The target is a bacterial helix-turn-helix domain-containing protein: MDYMTLKEAAEKWGVTPRRVNYYCAGGRIPGAVKMAGVWLLPKTAEKPLDGRTKHGKEQKNAKDTLCRR

The starting antibody Fv, numbered sequentially along each chain: VH: EVQLVESGGDLVKPGGSLKLSCAASGFTVSDYPMSWVRQTPDKRLEWVATINHELDLKYYPDTVKGRFTISRDNAKNTLYLQMSSLKSEDTAMYYCTRYEFLGGGIPLGMGYWGQGTSVTVSS VL: NIMMTQSPSSLAVSAGEKVTMNCKSSQSLYLKNLKINTLAWYQQKPGQSPKLLIYWGSNRYSGVPDRFTGSGSGTDFTLTISSVQTEDLAVYYCHQEHSDSPPTFGGGTKLEIK

Predicted complex (target, then binder):
């Protein structure tokens, strides 16, 4: 199987399952699909970037956009 | 042996409320995705709610969103469907279902169904 | 929503005959990365609840006799009963669980035994 469960991703990335769900629901995991209310993520998926990077900031609320440095 | 037993179906007037129960045995309700599926008098089947086993994430079709709430009580090993603002088109037999997994966590389909509980919404 | 269209709406056959019924979806149910079709078949005998027969388009669920065969891919799916038994009197429903849409059922095919 080329997919992992929400709990497996949480273990792999060292985050809570709720955090992984947040990523999936926000569209931040390319190739993630939901079947029968269950998220399935590609096993090759990487943890989304930290909110302090340029790309990570773009996924926060609009008010959190930082000025360019 | 897995069993699902629904109850709480009744005759209610439009605008009314009703809470359906599904007593589960032979498994723990928090370990599986579970759904409510209804069968209308013309024998069509319609999905009405799913609760995710991992985080209690809840999903509904637009036809019932805001009016129905799926929930579970792990201590009683019971699934619920709270229905409000009932309409005549909600008249149906309501089934409680449990999904099956093959190894690796990918759902197969609804492998277990209760006997159903009948809801009639009529003035 | 993904529309599921079943045909025929009903049919009657003699015991021992081969039966084929069809299910068509309004969009593809094939998940390339999982290599599965998100399509299941359910059987509902008179007075009973539905029972899962086939999952992922072509896999028989536990306890399902091998006379039941699911086939097809993408948008076109077929349930075949190679030699119909009297206990196969039922309505058969196809059902999709594709990621892009709420789960939906076909309208059913009623099988009667002469």
């Amino acid at each position: 199987m080329d997919y992992m469960t929400l709990k497996e991703a949480a273990e792999k990335w060292g985050v809570t399952p709720r955090r992984v769900n947040y990523y999936c629901a926000g569209g931040r995991i390319p190739g993630a699909v939901k079947m029968a209310g269950v998220w399935l993520l590609p096993k090759t998926a990487e943890k989304p970037l930290d909110g302090r990077t340029k790309h990570g900031k773009e996924q926060k609320n609009a008010k959190d956009t930082l000025c360019r440095r | 042996e897995v069993q699902l037993v629904e109850s709480g179906g009744d005759l209610v007037k439009p605008g009314g409320s009703l809470k359906l129960s599904c007593a589960a045995s032979g498994f723990t309700v928090s370990d599986y995705p579970m759904s409510w599926v209804r069968q209308t008098p013309d024998k069509r089947l319609e999905w009405v709610a799913t609760i995710n086993h991992e985080l209690d994430l809840k999903y509904y079709p637009d036809t019932v969103k805001g009016r129905f709430t799926i929930s579970r009580d792990n201590a009683k090993n019971t699934l619920y469907l709270q229905m409000s603002s009932l309409k005549s088109e909600d008249t149906a037999m309501y089934y409680c279902t449990r999904y099956e997994f093959l190894g690796g966590g990918i759902p197969l389909g609804m492998g277990y169904w209760g006997q159903g509980t009948s809801v009639t919404v009529s003035s | 929503n993904i529309m599921m269209t079943q045909s025929p709406s009903s049919l009657a056959v003699s015991a021992g005959e081969k039966v084929t019924m069809n299910c068509k979806s309004s969009q593809s149910l094939y998940l390339k990365n999982l290599k599965i079709n998100t399509l299941a078949w359910y059987q509902q005998k008179p007075g009973q609840s539905p029972k899962l027969l086939i999952y992922w388009g072509s896999n028989r669920y536990s306890g399902v006799p091998d006379r039941f065969t699911g086939s097809g891919s993408g948008t076109d799916f077929t349930l075949t009963i190679s030699s119909v038994q009297t206990e196969d009197l039922a309505v058969y429903y196809c059902h999709q669980e594709h990621s892009d849409s709420p789960p939906t059922f076909g309208g059913g095919t009623k099988l009667e035994i002469k």

All structures and effects here are computed predictions, and none has been confirmed by experiment.

The first mutant, VH unchanged and VL carrying Ile36Leu, matches the starting design in predicted binding, so the start remains the baseline. Both side chains rest against target Met35, which appears to accept either shape of hydrophobic partner.

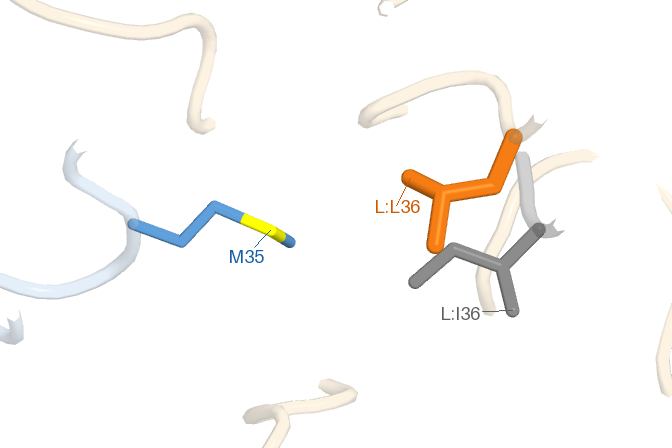
VL Ile36Leu beside target Met35, with the old side chain in gray, the new one in orange and the target in blue. These views use one predicted model apiece and draw its polar contacts as dashes; the text goes by what most predictions agree on, which may be fewer bonds.

All told, the VH Asn52Tyr and VH Leu55Val mutant is predicted to bind more weakly than the baseline. Tyrosine touches target Gly37 but loses asparagine's hydrogen bond to its backbone. The shorter valine keeps target Pro17, Arg18 and Asn21 but no longer reaches Leu6. Either loss could be responsible.

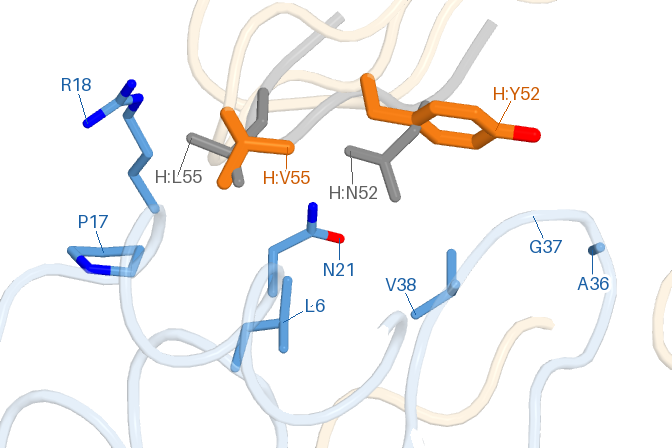
VH Asn52Tyr and VH Leu55Val with target Leu6, Pro17, Arg18, Asn21 and Gly37.

Per the model, VH Thr50Phe with VL Glu97Gly probably impairs recognition of the target. Phenylalanine presses against target Ala36 and Gly37, which threonine only grazes, while glycine keeps a hydrogen bond to Ala36 through its own backbone. VH Tyr59 loses contact with target Gly37, so the new ring may crowd this loop.

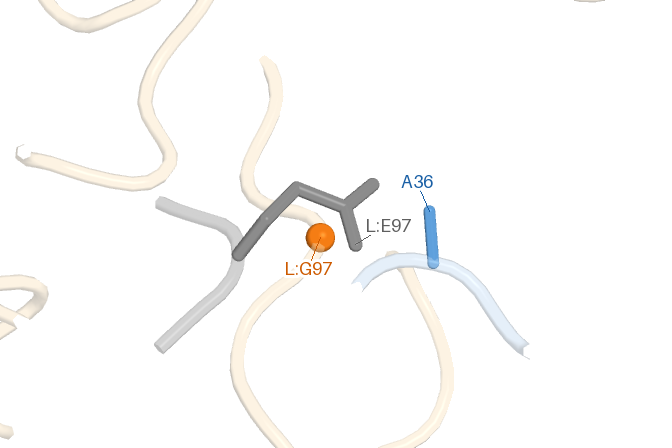
VL Glu97Gly beside target Ala36.

The VH Tyr59Phe mutant, set against the baseline, is an equivalent binder in the prediction and is not kept. Either ring lies against target Lys34 and Gly37, suggesting that the hydroxyl adds little.

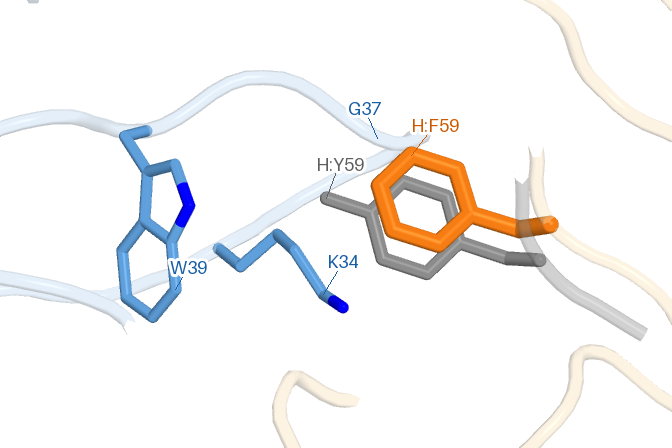
VH Tyr59Phe with target Lys34, Gly37 and Trp39.

With VH Leu57His and VH Tyr99Met, predicted binding matches the baseline, which stays unchanged. The new side chains only brush target Asn21 and Ala36, respectively, where the old ones make fuller contact. VH Glu54 gains a hydrogen bond to the backbone of target Leu6, which may compensate.

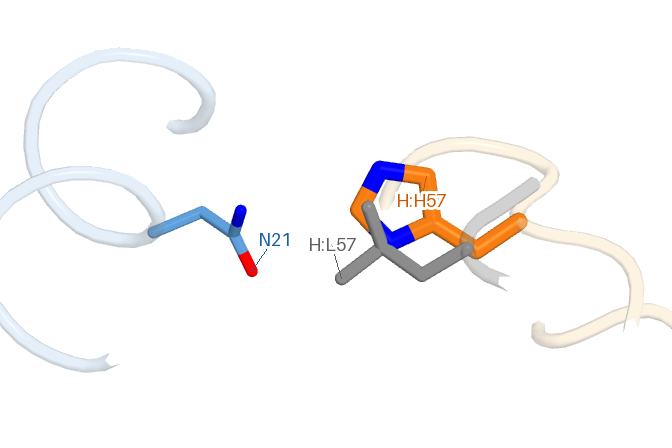
VH Leu57His beside target Asn21.

Taken together, VH Pro107Lys and VL Ser99Ala give far weaker predicted binding. In the baseline, proline sits against target Met35, Ala36 and Val38, and serine touches target Val33 and hydrogen-bonds to the Lys34 backbone. The mutant cannot be placed reliably on the target, so its contacts are unknown. A flexible, charged lysine plausibly suits that nonpolar patch poorly, but the two mutations are not separated.

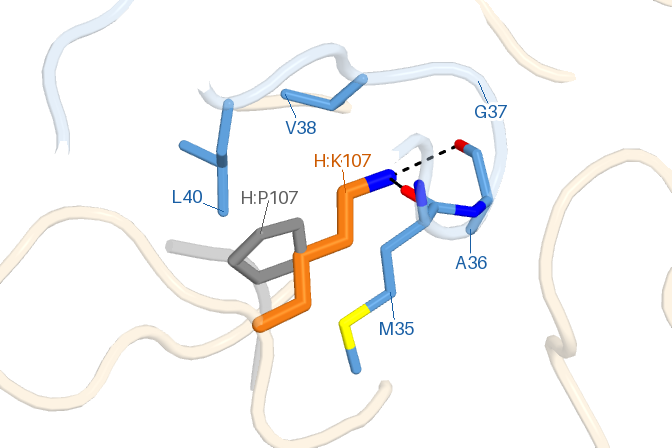
VH Pro107Lys with target Met35, Ala36, Gly37, Val38 and Leu40.

According to the model, VH Gly105Arg with VL Asn33Leu probably enhances recognition, and this mutant becomes the baseline. Where glycine offers almost no contact, arginine forms a salt bridge with target Glu8, lies against Tyr3 and hydrogen-bonds to its backbone. Leucine replaces a glancing contact with target Tyr3 by a spread across Tyr3, Val33, Leu40, Leu41 and Pro42. Both charge pairing and burial of hydrophobic surface may contribute.

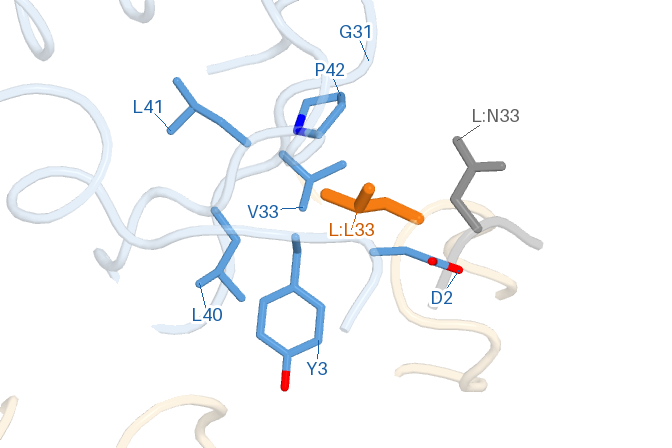
VL Asn33Leu among target Tyr3, Val33, Leu40, Leu41 and Pro42.

The VH Gly103Asp and VL Glu97Gly mutant is modelled as an equivalent binder to this baseline and is set aside. VH position 103 makes no lasting target contact either way. Glycine gives up glutamate's packing against target Met35 and Ala36 and its hydrogen bond to the Ala36 backbone, with no evident cost. This hints that VH Thr50Phe is the liability in the earlier pairing, although the background differs.

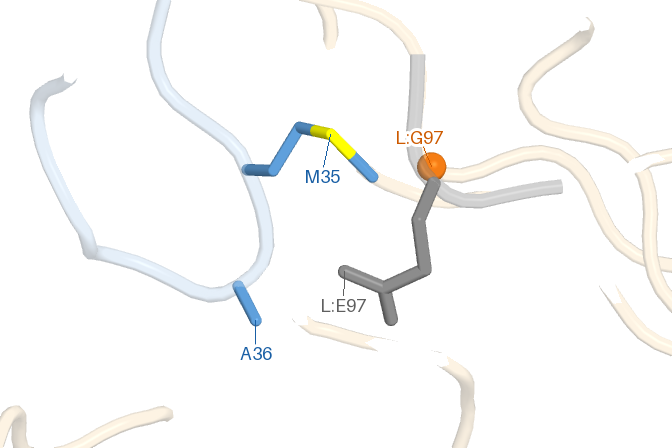
VL Glu97Gly with target Met35 and Ala36.

The mutant carrying VH Leu57Glu and VL Glu97Asp outperforms the baseline in predicted binding and replaces it. The new glutamate retains leucine's contact with target Asn21 and adds a salt bridge to Arg18. The shorter aspartate still touches target Met35 and hydrogen-bonds to the Ala36 backbone. The salt bridge is a plausible source of the gain, though neither mutation is tested alone.

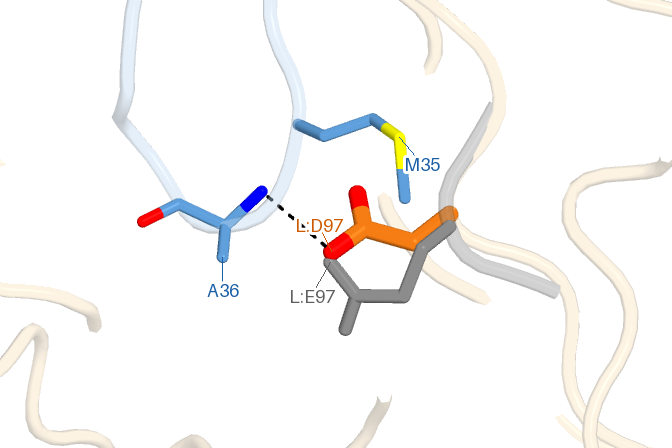
VL Glu97Asp with target Met35 and Ala36.

Overall, the VH Tyr99His mutant is predicted to bind more strongly and is carried forward. Both rings lie against target Ala36, so the contacts do not explain the improvement.

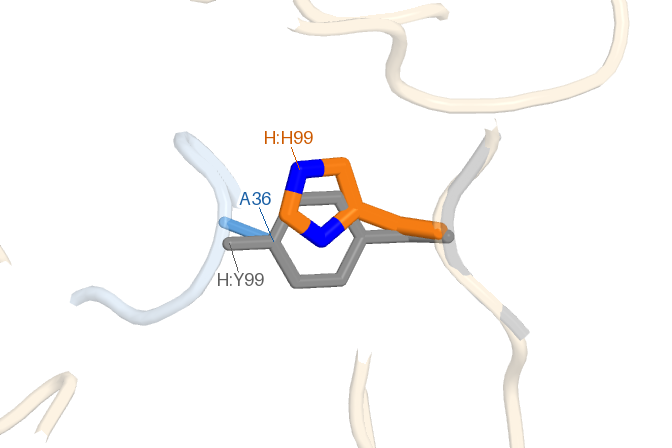
VH Tyr99His beside target Ala36.

Per the model, VH Lys58Thr with VL Leu31Asn probably leaves recognition intact, and the baseline stands. Neither residue at VH position 58 engages the target consistently. Asparagine keeps leucine's contact with target Val33 but loses Met35, perhaps tolerably because other binder residues also cover that methionine.

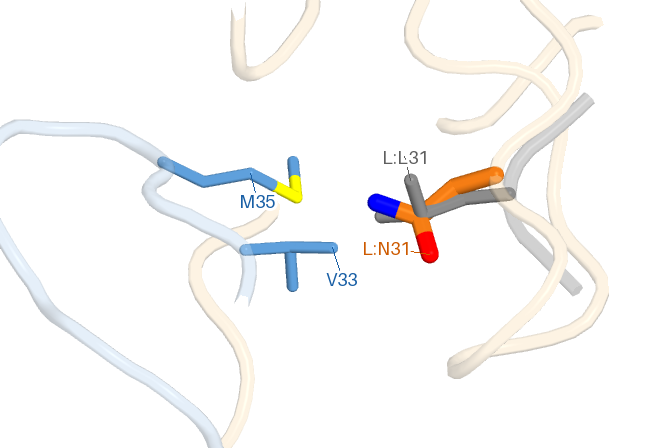
VL Leu31Asn with target Val33 and Met35.

The VL Leu33Asn and VL Ser99Ala mutant, set against the baseline, is a weaker predicted binder. Returning to asparagine keeps target Tyr3 but gives up Leu40, Leu41 and Pro42. With alanine, the backbone hydrogen bond to target Lys34 also disappears. The previous mutant loses that bond without penalty, which points toward the missing leucine as the likelier cause.

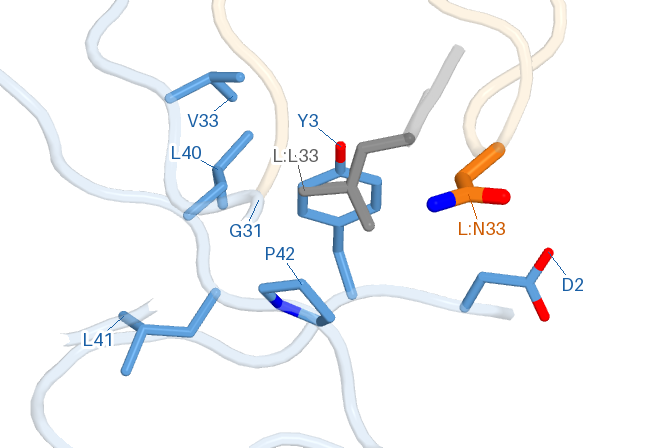
VL Leu33Asn among target Tyr3, Val33, Leu40, Leu41 and Pro42.

With VH Pro107Leu and VL Leu34Phe, the design underperforms the baseline in predicted binding. Leucine keeps proline's target partners, Met35, Ala36 and Val38. Phenylalanine retains target Tyr3 and Leu40, adding Val33 and a backbone hydrogen bond with Tyr3. Elsewhere, however, VH Asn52, VH Phe101 and VL Leu33 lose packing against target Gly37, Val38 and Leu40, respectively. Extra bulk or the loss of proline's rigidity may unsettle the fit.

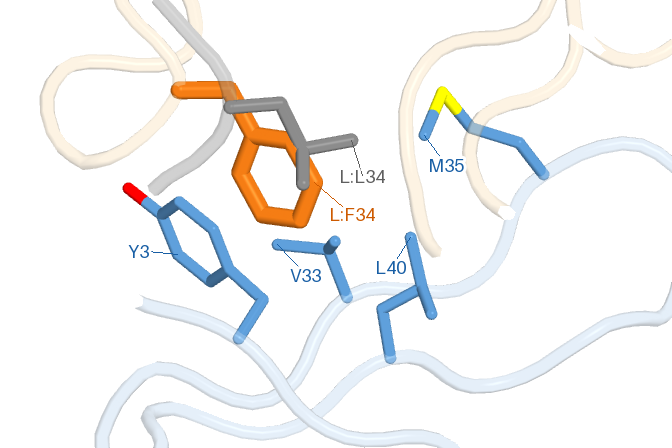
VL Leu34Phe with target Tyr3, Val33, Met35 and Leu40.

All told, the VL Leu33Lys mutant is expected to bind more weakly. Lysine touches only target Tyr3, losing Leu40, Leu41 and Pro42 just as asparagine does. As a single mutation, it supports the inference that this patch prefers a hydrophobic partner.

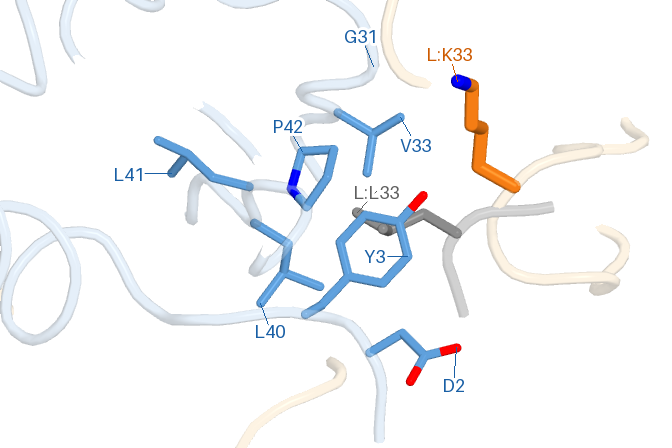
VL Leu33Lys among target Tyr3, Val33, Leu40, Leu41 and Pro42.

In the model, VH Leu55Gln with VH Arg105His probably impairs recognition, and neither is kept. The polar glutamine holds target Pro17 and Arg18 but loses Leu6 and Asn21. Histidine hydrogen-bonds to target Tyr3 and touches Thr5, but gives up Met1 and the salt bridge to Glu8, as might be expected of a shorter, mostly neutral side chain. Either mutation could account for the decline.

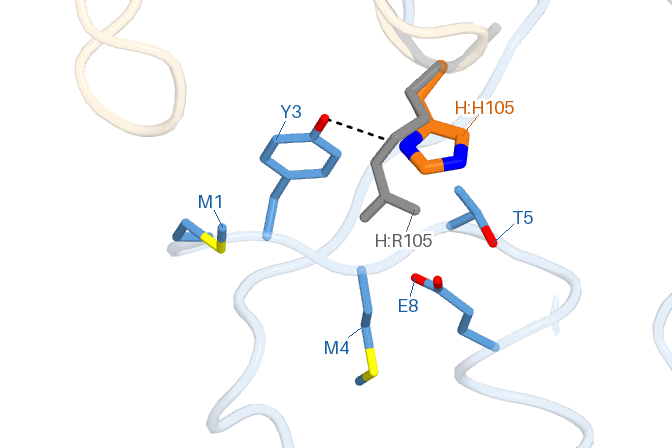
VH Arg105His with target Met1, Tyr3, Met4, Thr5 and Glu8.

The best design combines VH Leu57Glu, Tyr99His and Gly105Arg with VL Asn33Leu and Glu97Asp. Its interface is modelled with confidence, and it is predicted to bind far better than the start.

Its sequence: VH: EVQLVESGGDLVKPGGSLKLSCAASGFTVSDYPMSWVRQTPDKRLEWVATINHELDEKYYPDTVKGRFTISRDNAKNTLYLQMSSLKSEDTAMYYCTRHEFLGGRIPLGMGYWGQGTSVTVSS VL: NIMMTQSPSSLAVSAGEKVTMNCKSSQSLYLKLLKINTLAWYQQKPGQSPKLLIYWGSNRYSGVPDRFTGSGSGTDFTLTISSVQTEDLAVYYCHQDHSDSPPTFGGGTKLEIK

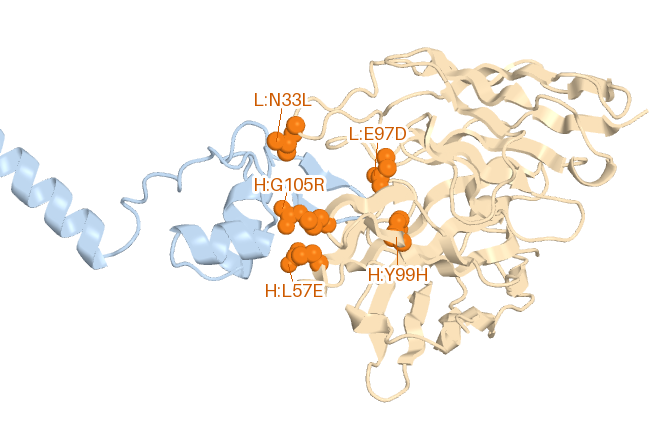
The final complex, with the target in pale blue, the binder in pale orange and side chains that differ from the start as orange spheres.

The predictions favor a binder that fits closely around the target stretch from Val33 to Val38. VH Pro33, Phe101 and Pro107 supply nonpolar contact there, while VH Asn52, VL Asp97 and VL Ser99 hydrogen-bond to the target backbone. The preferences isolated by single mutations are histidine over tyrosine at VH 99, beside target Ala36, and leucine over lysine at VL 33, against target Tyr3, Leu40, Leu41 and Pro42. On the target's helices, the favored design places hydrophobic VH Leu55 against target Leu6 and Pro17 and pairs opposite charges: VH Glu57 with target Arg18, and VH Arg105 with target Glu8.

Conservative swaps at VL 36 and VH 59 appear to be tolerated. The predictions argue against polar or charged residues at VL 33. Less certainly, because the evidence comes from paired mutations, they also disfavor bulky rings at VH 50 and 52 and replacement of VH Leu55, Arg105 or Pro107.